# Side-chain substitutions in a minibinder against a Roseivirga lipocalin-like protein

The site on this lipocalin-like domain-containing protein from Roseivirga posed a mixed chemical problem. Hydrophobic side chains lay among acidic loops and exposed backbone, so a partner had to cover nonpolar surface without stranding polar groups. All structures and binding effects described here were predicted computationally, and none was measured.

Target sequence: MKKSIYLLLLISFASCRNTDHLSPLDLVGTWQNTALNVDINSVNDTDSMSTLVVAPGEWEKVLSIKPIKTTYWTDGTFASVYIGLDGKELGREKGKWSISNDSLILVSNNYRNAYRVTFSKDQARFVSLLDWDQDGSRDDLYDGWQKKVN

Starting 68-residue binder: MLLREEKVYNYRITLSKDKDRYEFAFFSESGVVLVLERNLSKDEDPEEVYVKKAKGFLSNFGLSYEEK

Structure prediction before any mutation:
């Protein structure tokens, strides 16, 4: 907690004061992933972290799928569409979004995740501690970028 | 020693063991995407952990894992 609070304060010094609050108006629309970094703790062990890195422009190269397309609607719903390199839909996730304590909460049948979201023009950065590697601990640092497409 | 290898969607997922350390590796068509290593306790079944890791990896991209 102390390190997280300290880091947030440092970020606040660098950011615009009137953008401290997540607004539904900035979120609603359609977005696509552009970059991703996930720092994964190897559970209960002295092992080093594993890292998944997708640099800007490398999504398809690294992951062998197209950027994920996520739409947020004004009625508090969202959908993500997962598309293979051949253009075929591989899967679809639907759920509800809400804002609680300046965090974006996404709830679907498969997960419940909370994100700190920062907006800059048509870009958004989503940061969260997730159980990304399914070890039962929310200690994996997700840091993803998306660009608004509609 | 390779214990399991599966192709699932555009990924190849492997389970390997070296002494007491297990490796769960995820590959796309262009190469290595992620490698996770674990020392498993006596009570942990490596195949069950593999299924969990495969489900977790795929679900992060909205994909389901079909157990065989």
């Amino acid at each position: 907690m102390k390190k997280s609070i300290y880091l947030l304060l440092l970020i606040s010094f660098a950011s615009c004061r009137n953008t401290d609050h997540l607004s539904p108006l900035d979120l609603v629309g359609t977005w696509q992933n552009t970059a991703l970094n996930v720092d994964i703790n190897s559970v209960n062990d002295t092992d080093s972290m594993s890292t998944l890195v997708v640099a800007p422009g490398e999504w398809e190269k690294v992951l062998s799928i197209k950027p994920i397309k996520t739409t947020y609607w004004t009625d508090g719903t969202f959908a993500s569409v997962y598309i293979g390199l051949d253009g075929k839909e591989l899967g679809r996730e639907k759920g509800k979004w809400s804002i609680s304590n300046d965090s974006l909460i996404l709830v679907s049948n498969n997960y419940r995740n909370a994100y700190r979201v920062t907006f800059s023009k048509d870009q958004a950065r989503f940061v969260s501690l997730l159980d990304w590697d399914q070890d039962g601990s929310r200690d994996d640092l997700y840091d993803g970028w998306q660009k608004k497409v509609n | 020693m390779l214990l399991r290898e599966e192709k699932v969607y555009n990924y190849r997922i492997t389970l390997s063991k070296d002494k007491d350390r297990y490796e769960f590796a995820f590959f796309s068509e262009s190469g290595v995407v992620l490698v996770l290593e674990r020392n498993l306790s006596k009570d942990e079944d490596p195949e069950e952990v593999y299924v969990k890791k495969a489900k977790g990896f795929l679900s992060n991209f909205g994909l389901s894992y079909e157990e065989k």

Each trial altered the incumbent, the best design up to that point. Residues belong to the binder unless identified as the target's.

## The binder's loops and strands

Trial 1 combined Y to N at position 9 with R to M at position 21. Loop residue Y9 had rested on target L90, while R21 in strand 3 grazed target D45. The complex was predicted to form about as readily, and the incumbent stayed. N9 only brushed target L90 and M21 made no steady contact, suggesting that neither original contact was essential.

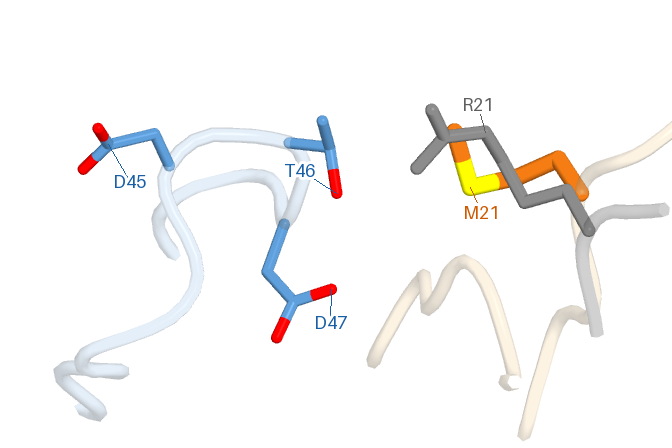
R to M at position 21 near target D45, T46 and D47, with the old side chain gray, the new one orange and target residues blue. The close-ups each come from a single predicted structure, whose polar contacts are dashed; some don't hold up in repeat predictions, and the text doesn't count them.

Trial 2 introduced N to P at position 10, V to L at position 33 and R to K at position 38. Loop residue N10 had hydrogen-bonded to the target S64 backbone, while in strand 4, V33 skimmed target L52, V62 and L63, and R38 skimmed target V43. The variant outperformed the incumbent in predicted binding and replaced it. In a shifted pose, P10 nestled against target S64, I65 and L90, L33 had no steady partner, and K38 lay against target D47 with a backbone hydrogen bond to target S48. Proline's rigid, nonpolar ring plausibly suited its patch, although no substitution was isolated.

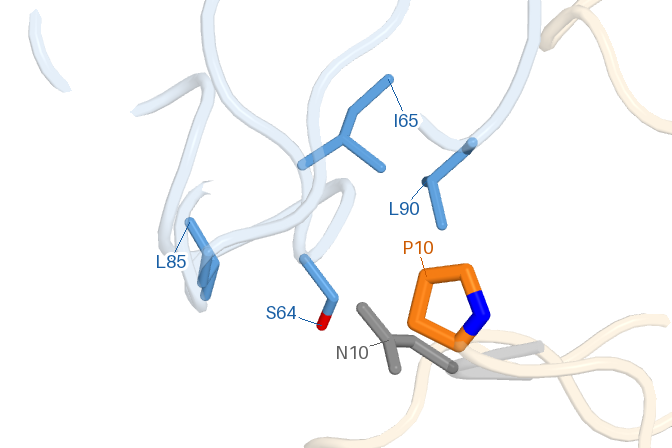
N to P at position 10 beside target S64, I65, L85 and L90.

## The helix and the surface around target W132

Trial 3 paired K to N at position 38 with F to I at position 61. K38 had engaged target D47 and S48, and helix residue F61 had packed against target L63 and W132. Predicted binding was severely impaired, and both were discarded. No reliable pose emerged. Isoleucine may have been too short to span F61's hydrophobic partners, though losing the lysine could also have mattered.

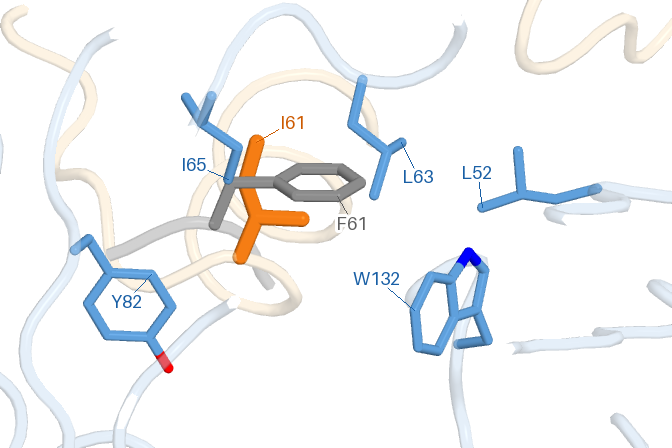
F to I at position 61 among target L52, L63, I65, Y82 and W132.

Trial 4 made K to V at position 53 and G to F at position 62. From the helix, K53 had formed a salt bridge and a hydrogen bond to the backbone of target D133, while loop residue G62 lightly met target Y82, L90, G91 and R92. The target was predicted to find this a far looser partner, and the incumbent stood. The binder could not be placed with confidence. Lost charge pairing and crowding at the glycine were both plausible causes.

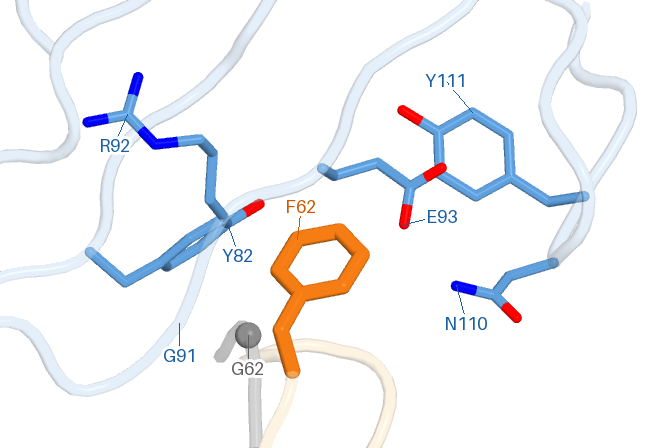
G to F at position 62 near target Y82, G91, R92, E93 and Y111.

Trial 5 changed V to W at position 49 and F to M at position 57, both in the helix. V49 had lacked a steady contact, whereas F57 lay on target W132 and D133. The complex was predicted to form more readily, making this the incumbent. W49 likewise had no steady contact, M57 kept the same partners, and L36 gained a backbone hydrogen bond to target S50. Flexible methionine may have fitted more comfortably, but the contacts did not clearly explain the gain.

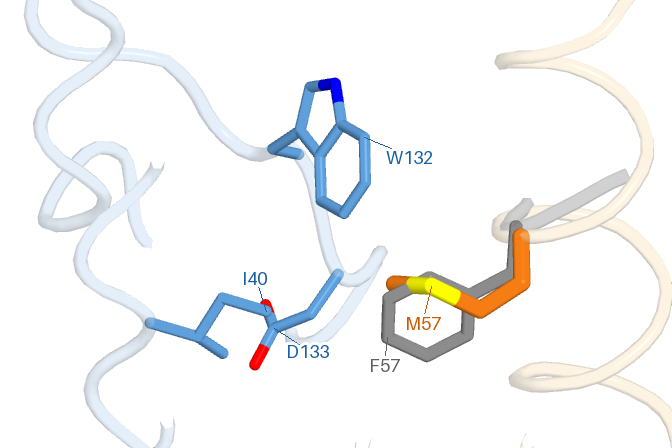
F to M at position 57 beside target I40, W132 and D133.

Trial 6 tested P to V at position 10 with K to E at position 53. P10 had covered target S64, I65 and L90, and K53 had paired with target D133. The variant fell far below the incumbent in predicted binding and was dropped. Its pose was unresolved. Glutamate would probably repel target D133, and both replacements of K53 had removed a positive charge, although losing the proline confounded this reading.

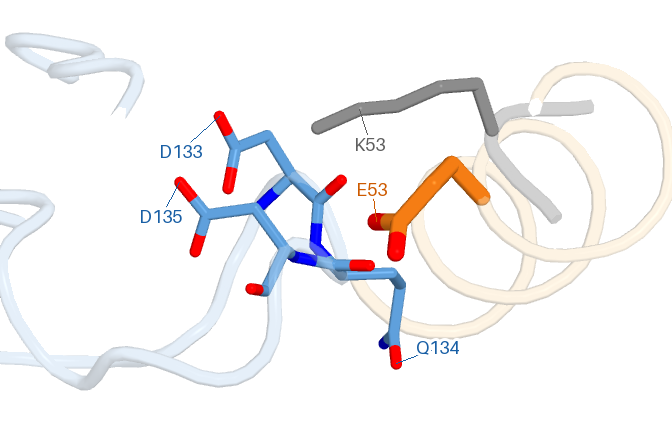
K to E at position 53, overlaid on the earlier design's pose near target D133, Q134 and D135.

Trial 7 combined L to Q at position 40 with F to L at position 61. Loop residue L40 had leaned on target D45, and F61 on target L63 and W132. Binding was predicted to be greatly impaired, so neither was retained. Q40 merely brushed target D45, and L61 left both former partners, only grazing target I65 and Y82. As with isoleucine, an aliphatic side chain apparently could not replace the broad aromatic ring.

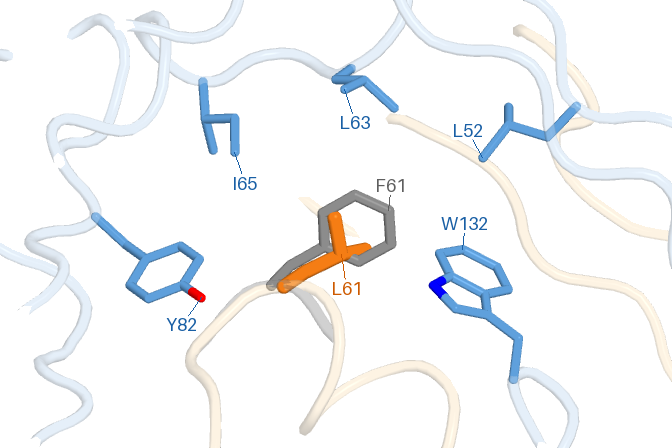
F to L at position 61 among target L52, L63, I65, Y82 and W132.

## The rim around target K61 to S64 and neighboring contacts

Trial 8 introduced S to V at position 28 and V to I at position 32. S28 in strand 3 had hydrogen-bonded to the target V62 backbone, while loop residue V32 skimmed target K61 and V62. The model made this a looser partner for the target, and it was set aside. V28 packed against target L63 without the hydrogen bond, and I32 had no steady contact. Nonpolar packing seemed a poor exchange for the serine hydroxyl.

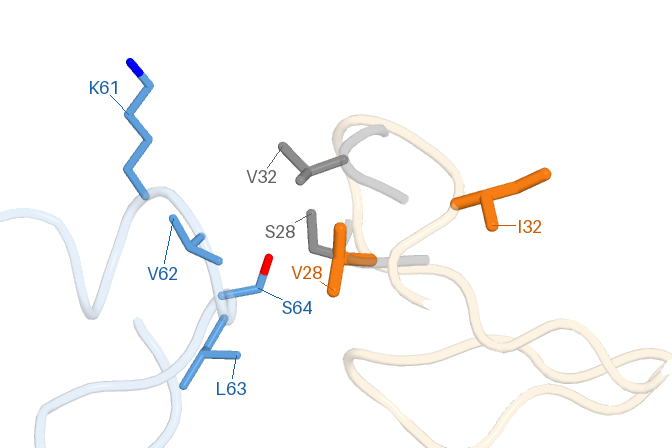
S to V at position 28 and V to I at position 32 beside target K61, V62, L63 and S64.

Trial 9 paired L to S at position 36 with G to W at position 62. L36 in strand 4 had made a backbone hydrogen bond to target S50, and G62 had lightly touched target Y82 and L90 to R92. The complex was predicted to form far less readily, leaving the incumbent in place. S36 preserved its bond, while W62 packed against target Y82, E93 and Y111 and hydrogen-bonded to that glutamate. These added contacts did not explain the loss, but a bulky residue may have strained a loop suited to glycine.

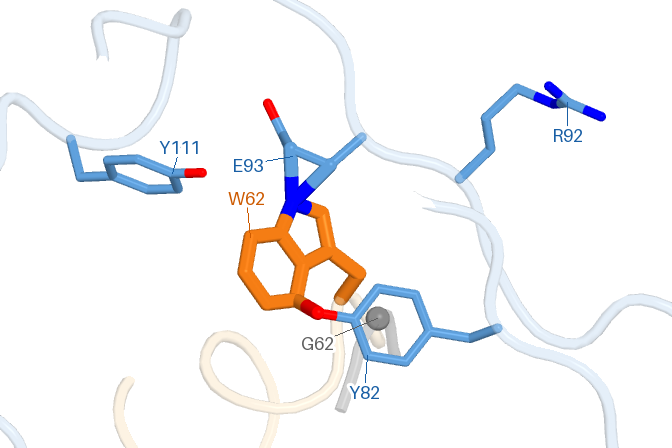
G to W at position 62 near target Y82, R92, E93 and Y111.

Trial 10 made two loop substitutions, S to G at position 30 and L to F at position 63. S30 had hydrogen-bonded to the target K61 backbone, and binder L63 had rested on target L90. The variant underperformed the incumbent in predicted binding and was not kept. F63 still met target L90, but G30 only grazed target K61 and S64. Losing another hydroxyl bond to target backbone was a plausible cause.

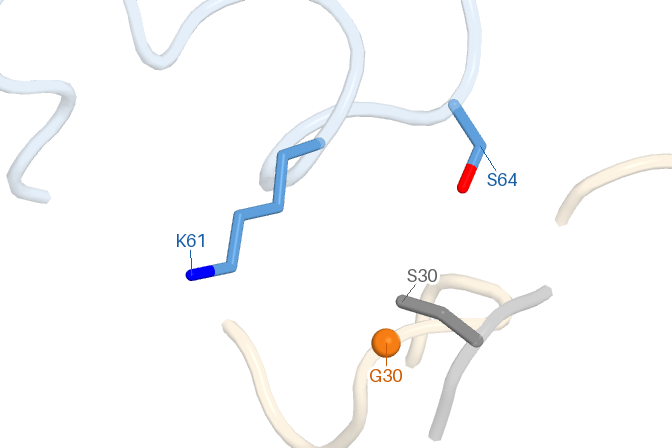
S to G at position 30 beside target K61 and S64.

Trial 11 combined N to V at position 39, L to S at position 40 and M to Y at position 57. N39 in strand 4 had skimmed target N44 and D45, L40 had packed on target D45, and M57 on target W132 and D133. Predicted binding was essentially unchanged, as was the incumbent. V39 brushed target N44, S40 lost contact, and Y57 added target I40 to methionine's partners. Position 57 seemed to accept several large side chains, and L40's apparent dispensability pointed to position 61 in trial 7.

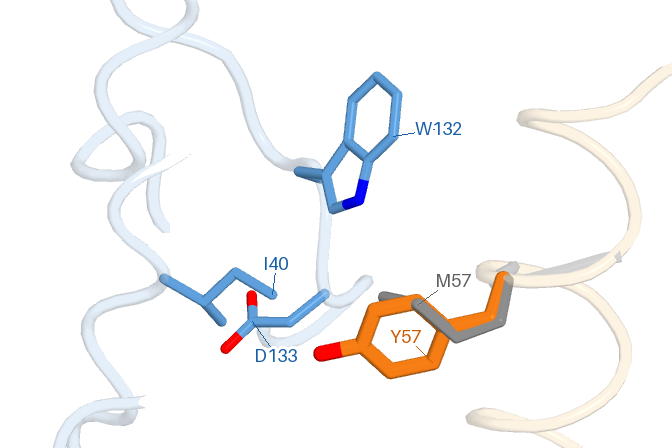
M to Y at position 57 beside target I40, W132 and D133.

Trial 12 tested Y to R at position 11 with L to T at position 40. Y11 in strand 2 had packed against target L63 and hydrogen-bonded to its backbone, while L40 touched target D45. The target was expected to find this a much looser partner, and it was rejected. No dependable pose was obtained. Since position 40 had tolerated serine, a charged arginine on this hydrophobic surface was the likelier cause.

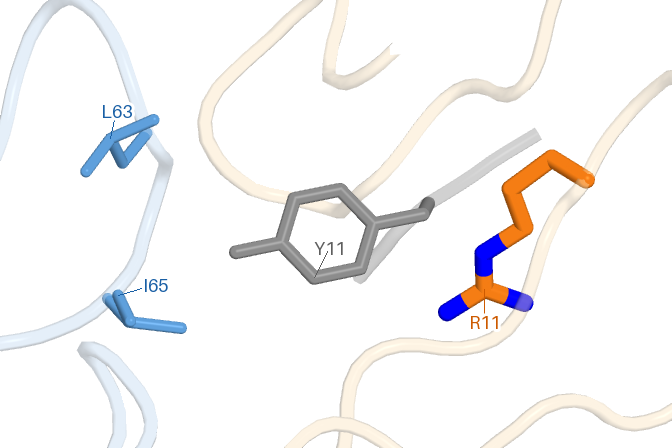
Y to R at position 11, overlaid on the earlier design's pose near target L63 and I65.

## Strand 4 and the flanking hydrophobic patches

Trial 13 changed E to Q at position 29 and L to Y at position 36. Loop residue E29 had bonded through its backbone to target S64, as had L36 to target S50. The complex was predicted to form about as readily, so the incumbent remained. Q29 kept its hydrogen bond, whereas Y36 only skimmed target S48 and S50. Neither the charge at position 29 nor the bond at position 36 appeared essential.

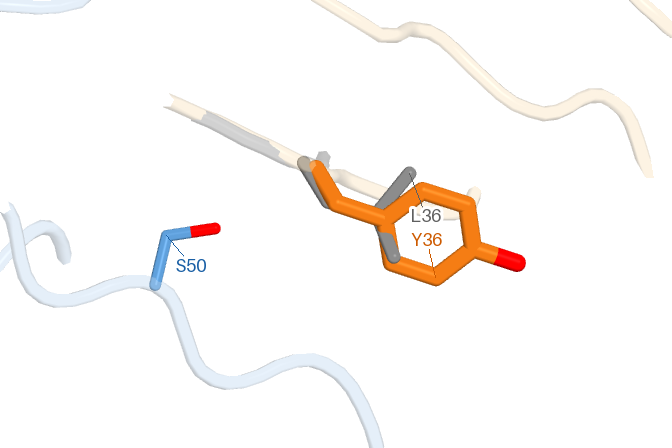
L to Y at position 36 beside target S50.

Trial 14 introduced E to T at position 37 and G to A at position 56. E37 in strand 4 had packed against target I40 and D133, close to the latter's like charge, and helix residue G56 had grazed target W132 and Q134. The variant surpassed the incumbent in predicted binding and succeeded it. T37 formed a backbone-to-backbone hydrogen bond with target D47, and A56 packed against target D133 and Q134. Relief of repulsion and a helix-favoring methyl group could each have contributed.

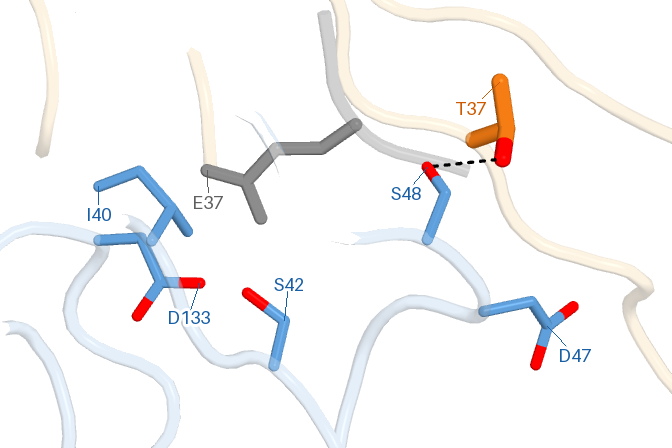
E to T at position 37 among target I40, S42, D47, S48 and D133.

Trial 15 combined P to Y at position 10, L to F at position 33 and N to Y at position 60. P10 had covered target S64, I65 and L90, and L33 had by then settled on target L52 and V62. Helix residue N60 had packed against target W132 and hydrogen-bonded to its backbone. Modelled binding was severely impaired, and none was adopted. The placement was uncertain, and any of these larger rings might have crowded the interface.

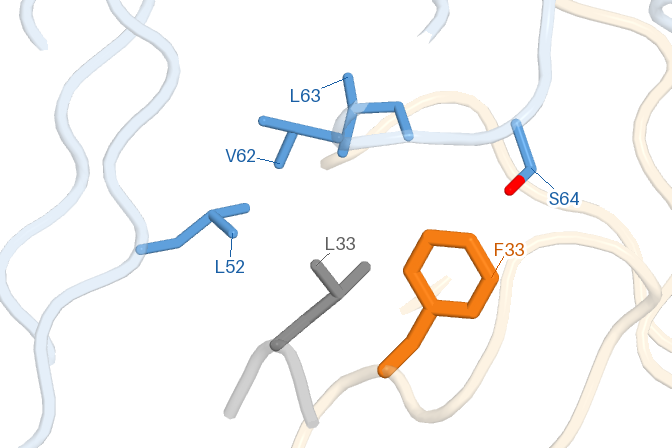
L to F at position 33, overlaid on the earlier design's pose near target L52, V62, L63 and S64.

Trial 16 made L to V at position 34 and V to P at position 35, both in strand 4. L34 had lain across target I40, S50 and L52, and V35 had made a backbone hydrogen bond to target S50. The target was predicted to find this a comparable partner, and the incumbent held. V34 retained only target I40, and P35 just brushed target S50. A new backbone hydrogen bond from T37 to target S48 may have compensated.

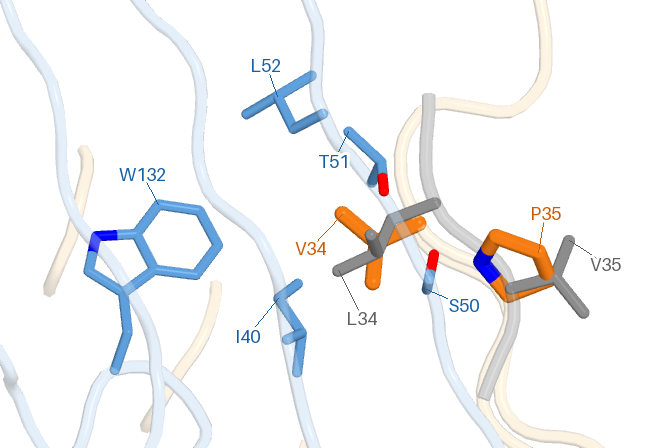
L to V at position 34 and V to P at position 35 near target I40, S50, T51, L52 and W132.

Trial 17 paired P to L at position 10 with F to I at position 61. P10 had sat against target S64, I65 and L90, and F61 against target L63 and W132. The complex was predicted to form far less readily, and both were discarded. No credible pose resulted. Leucine lacked proline's backbone constraint and isoleucine lacked phenylalanine's flat face, either of which might have accounted for the loss.

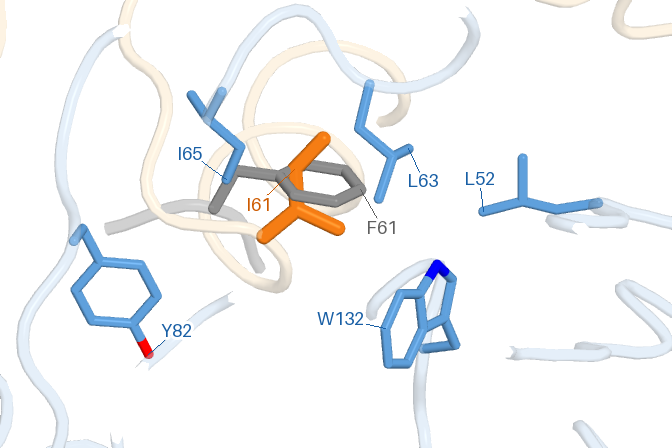
F to I at position 61 among target L52, L63, I65, Y82 and W132.

Trial 18 tested Y to F at position 11 with V to P at position 35. Y11 had packed on target L63 and bonded to its backbone, while V35's backbone bonded to target S50. The variant performed like the incumbent in predicted binding and did not replace it. F11 gave up the hydrogen bond and packed against target I65, while P35 kept its bond, presumably through its carbonyl. Together with the arginine result, this suggested that position 11 needed its ring more than its hydroxyl.

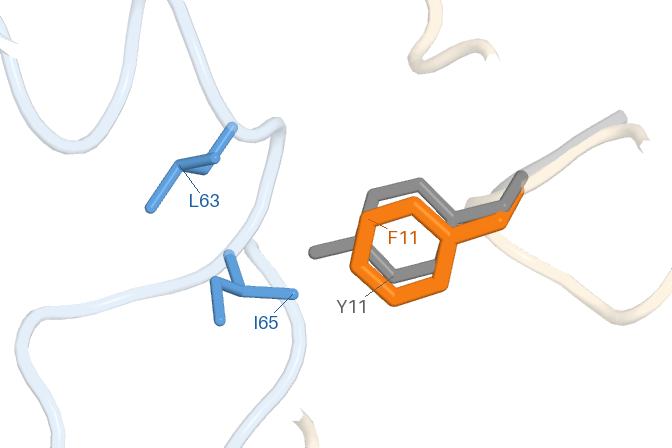
Y to F at position 11 beside target L63 and I65.

## The interface as a whole

The best design came from trial 14 and carried P10, L33, T37, K38, W49, A56 and M57. It was predicted to bind far better than the starting design, with a confidently modelled interface.

Final sequence: MLLREEKVYPYRITLSKDKDRYEFAFFSESGVLLVLTKNLSKDEDPEEWYVKKAKAMLSNFGLSYEEK

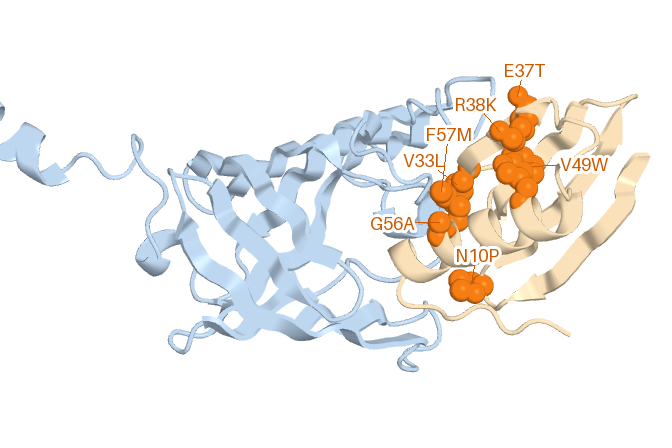
The final complex, with the target pale blue, the binder pale orange and side chains differing from the start as orange spheres.

The predictions favored a binder with F61 across target L63 and W132, compact P10 against target S64, I65 and L90, and an aromatic ring at position 11. Beside the acidic loops they favored positive K53, paired with target D45 and D133, K38 near target D45, neutral T37 and small A56. Hydroxyls at positions 28 and 30 and the amide of N60 suited exposed target backbone, while methionine or tyrosine at position 57 covered target W132. Positions 9, 21, 29, 34, 35, 39 and 40 tolerated the alternatives seen in variants of unchanged predicted binding.

The predictions disfavored aliphatic residues at position 61, bulk at position 62, arginine at position 11, acidic side chains near target D133, and loss of P10, K53 or either serine hydroxyl. Because substitutions always came in groups, these preferences remained inferences, best supported where a position recurred across trials.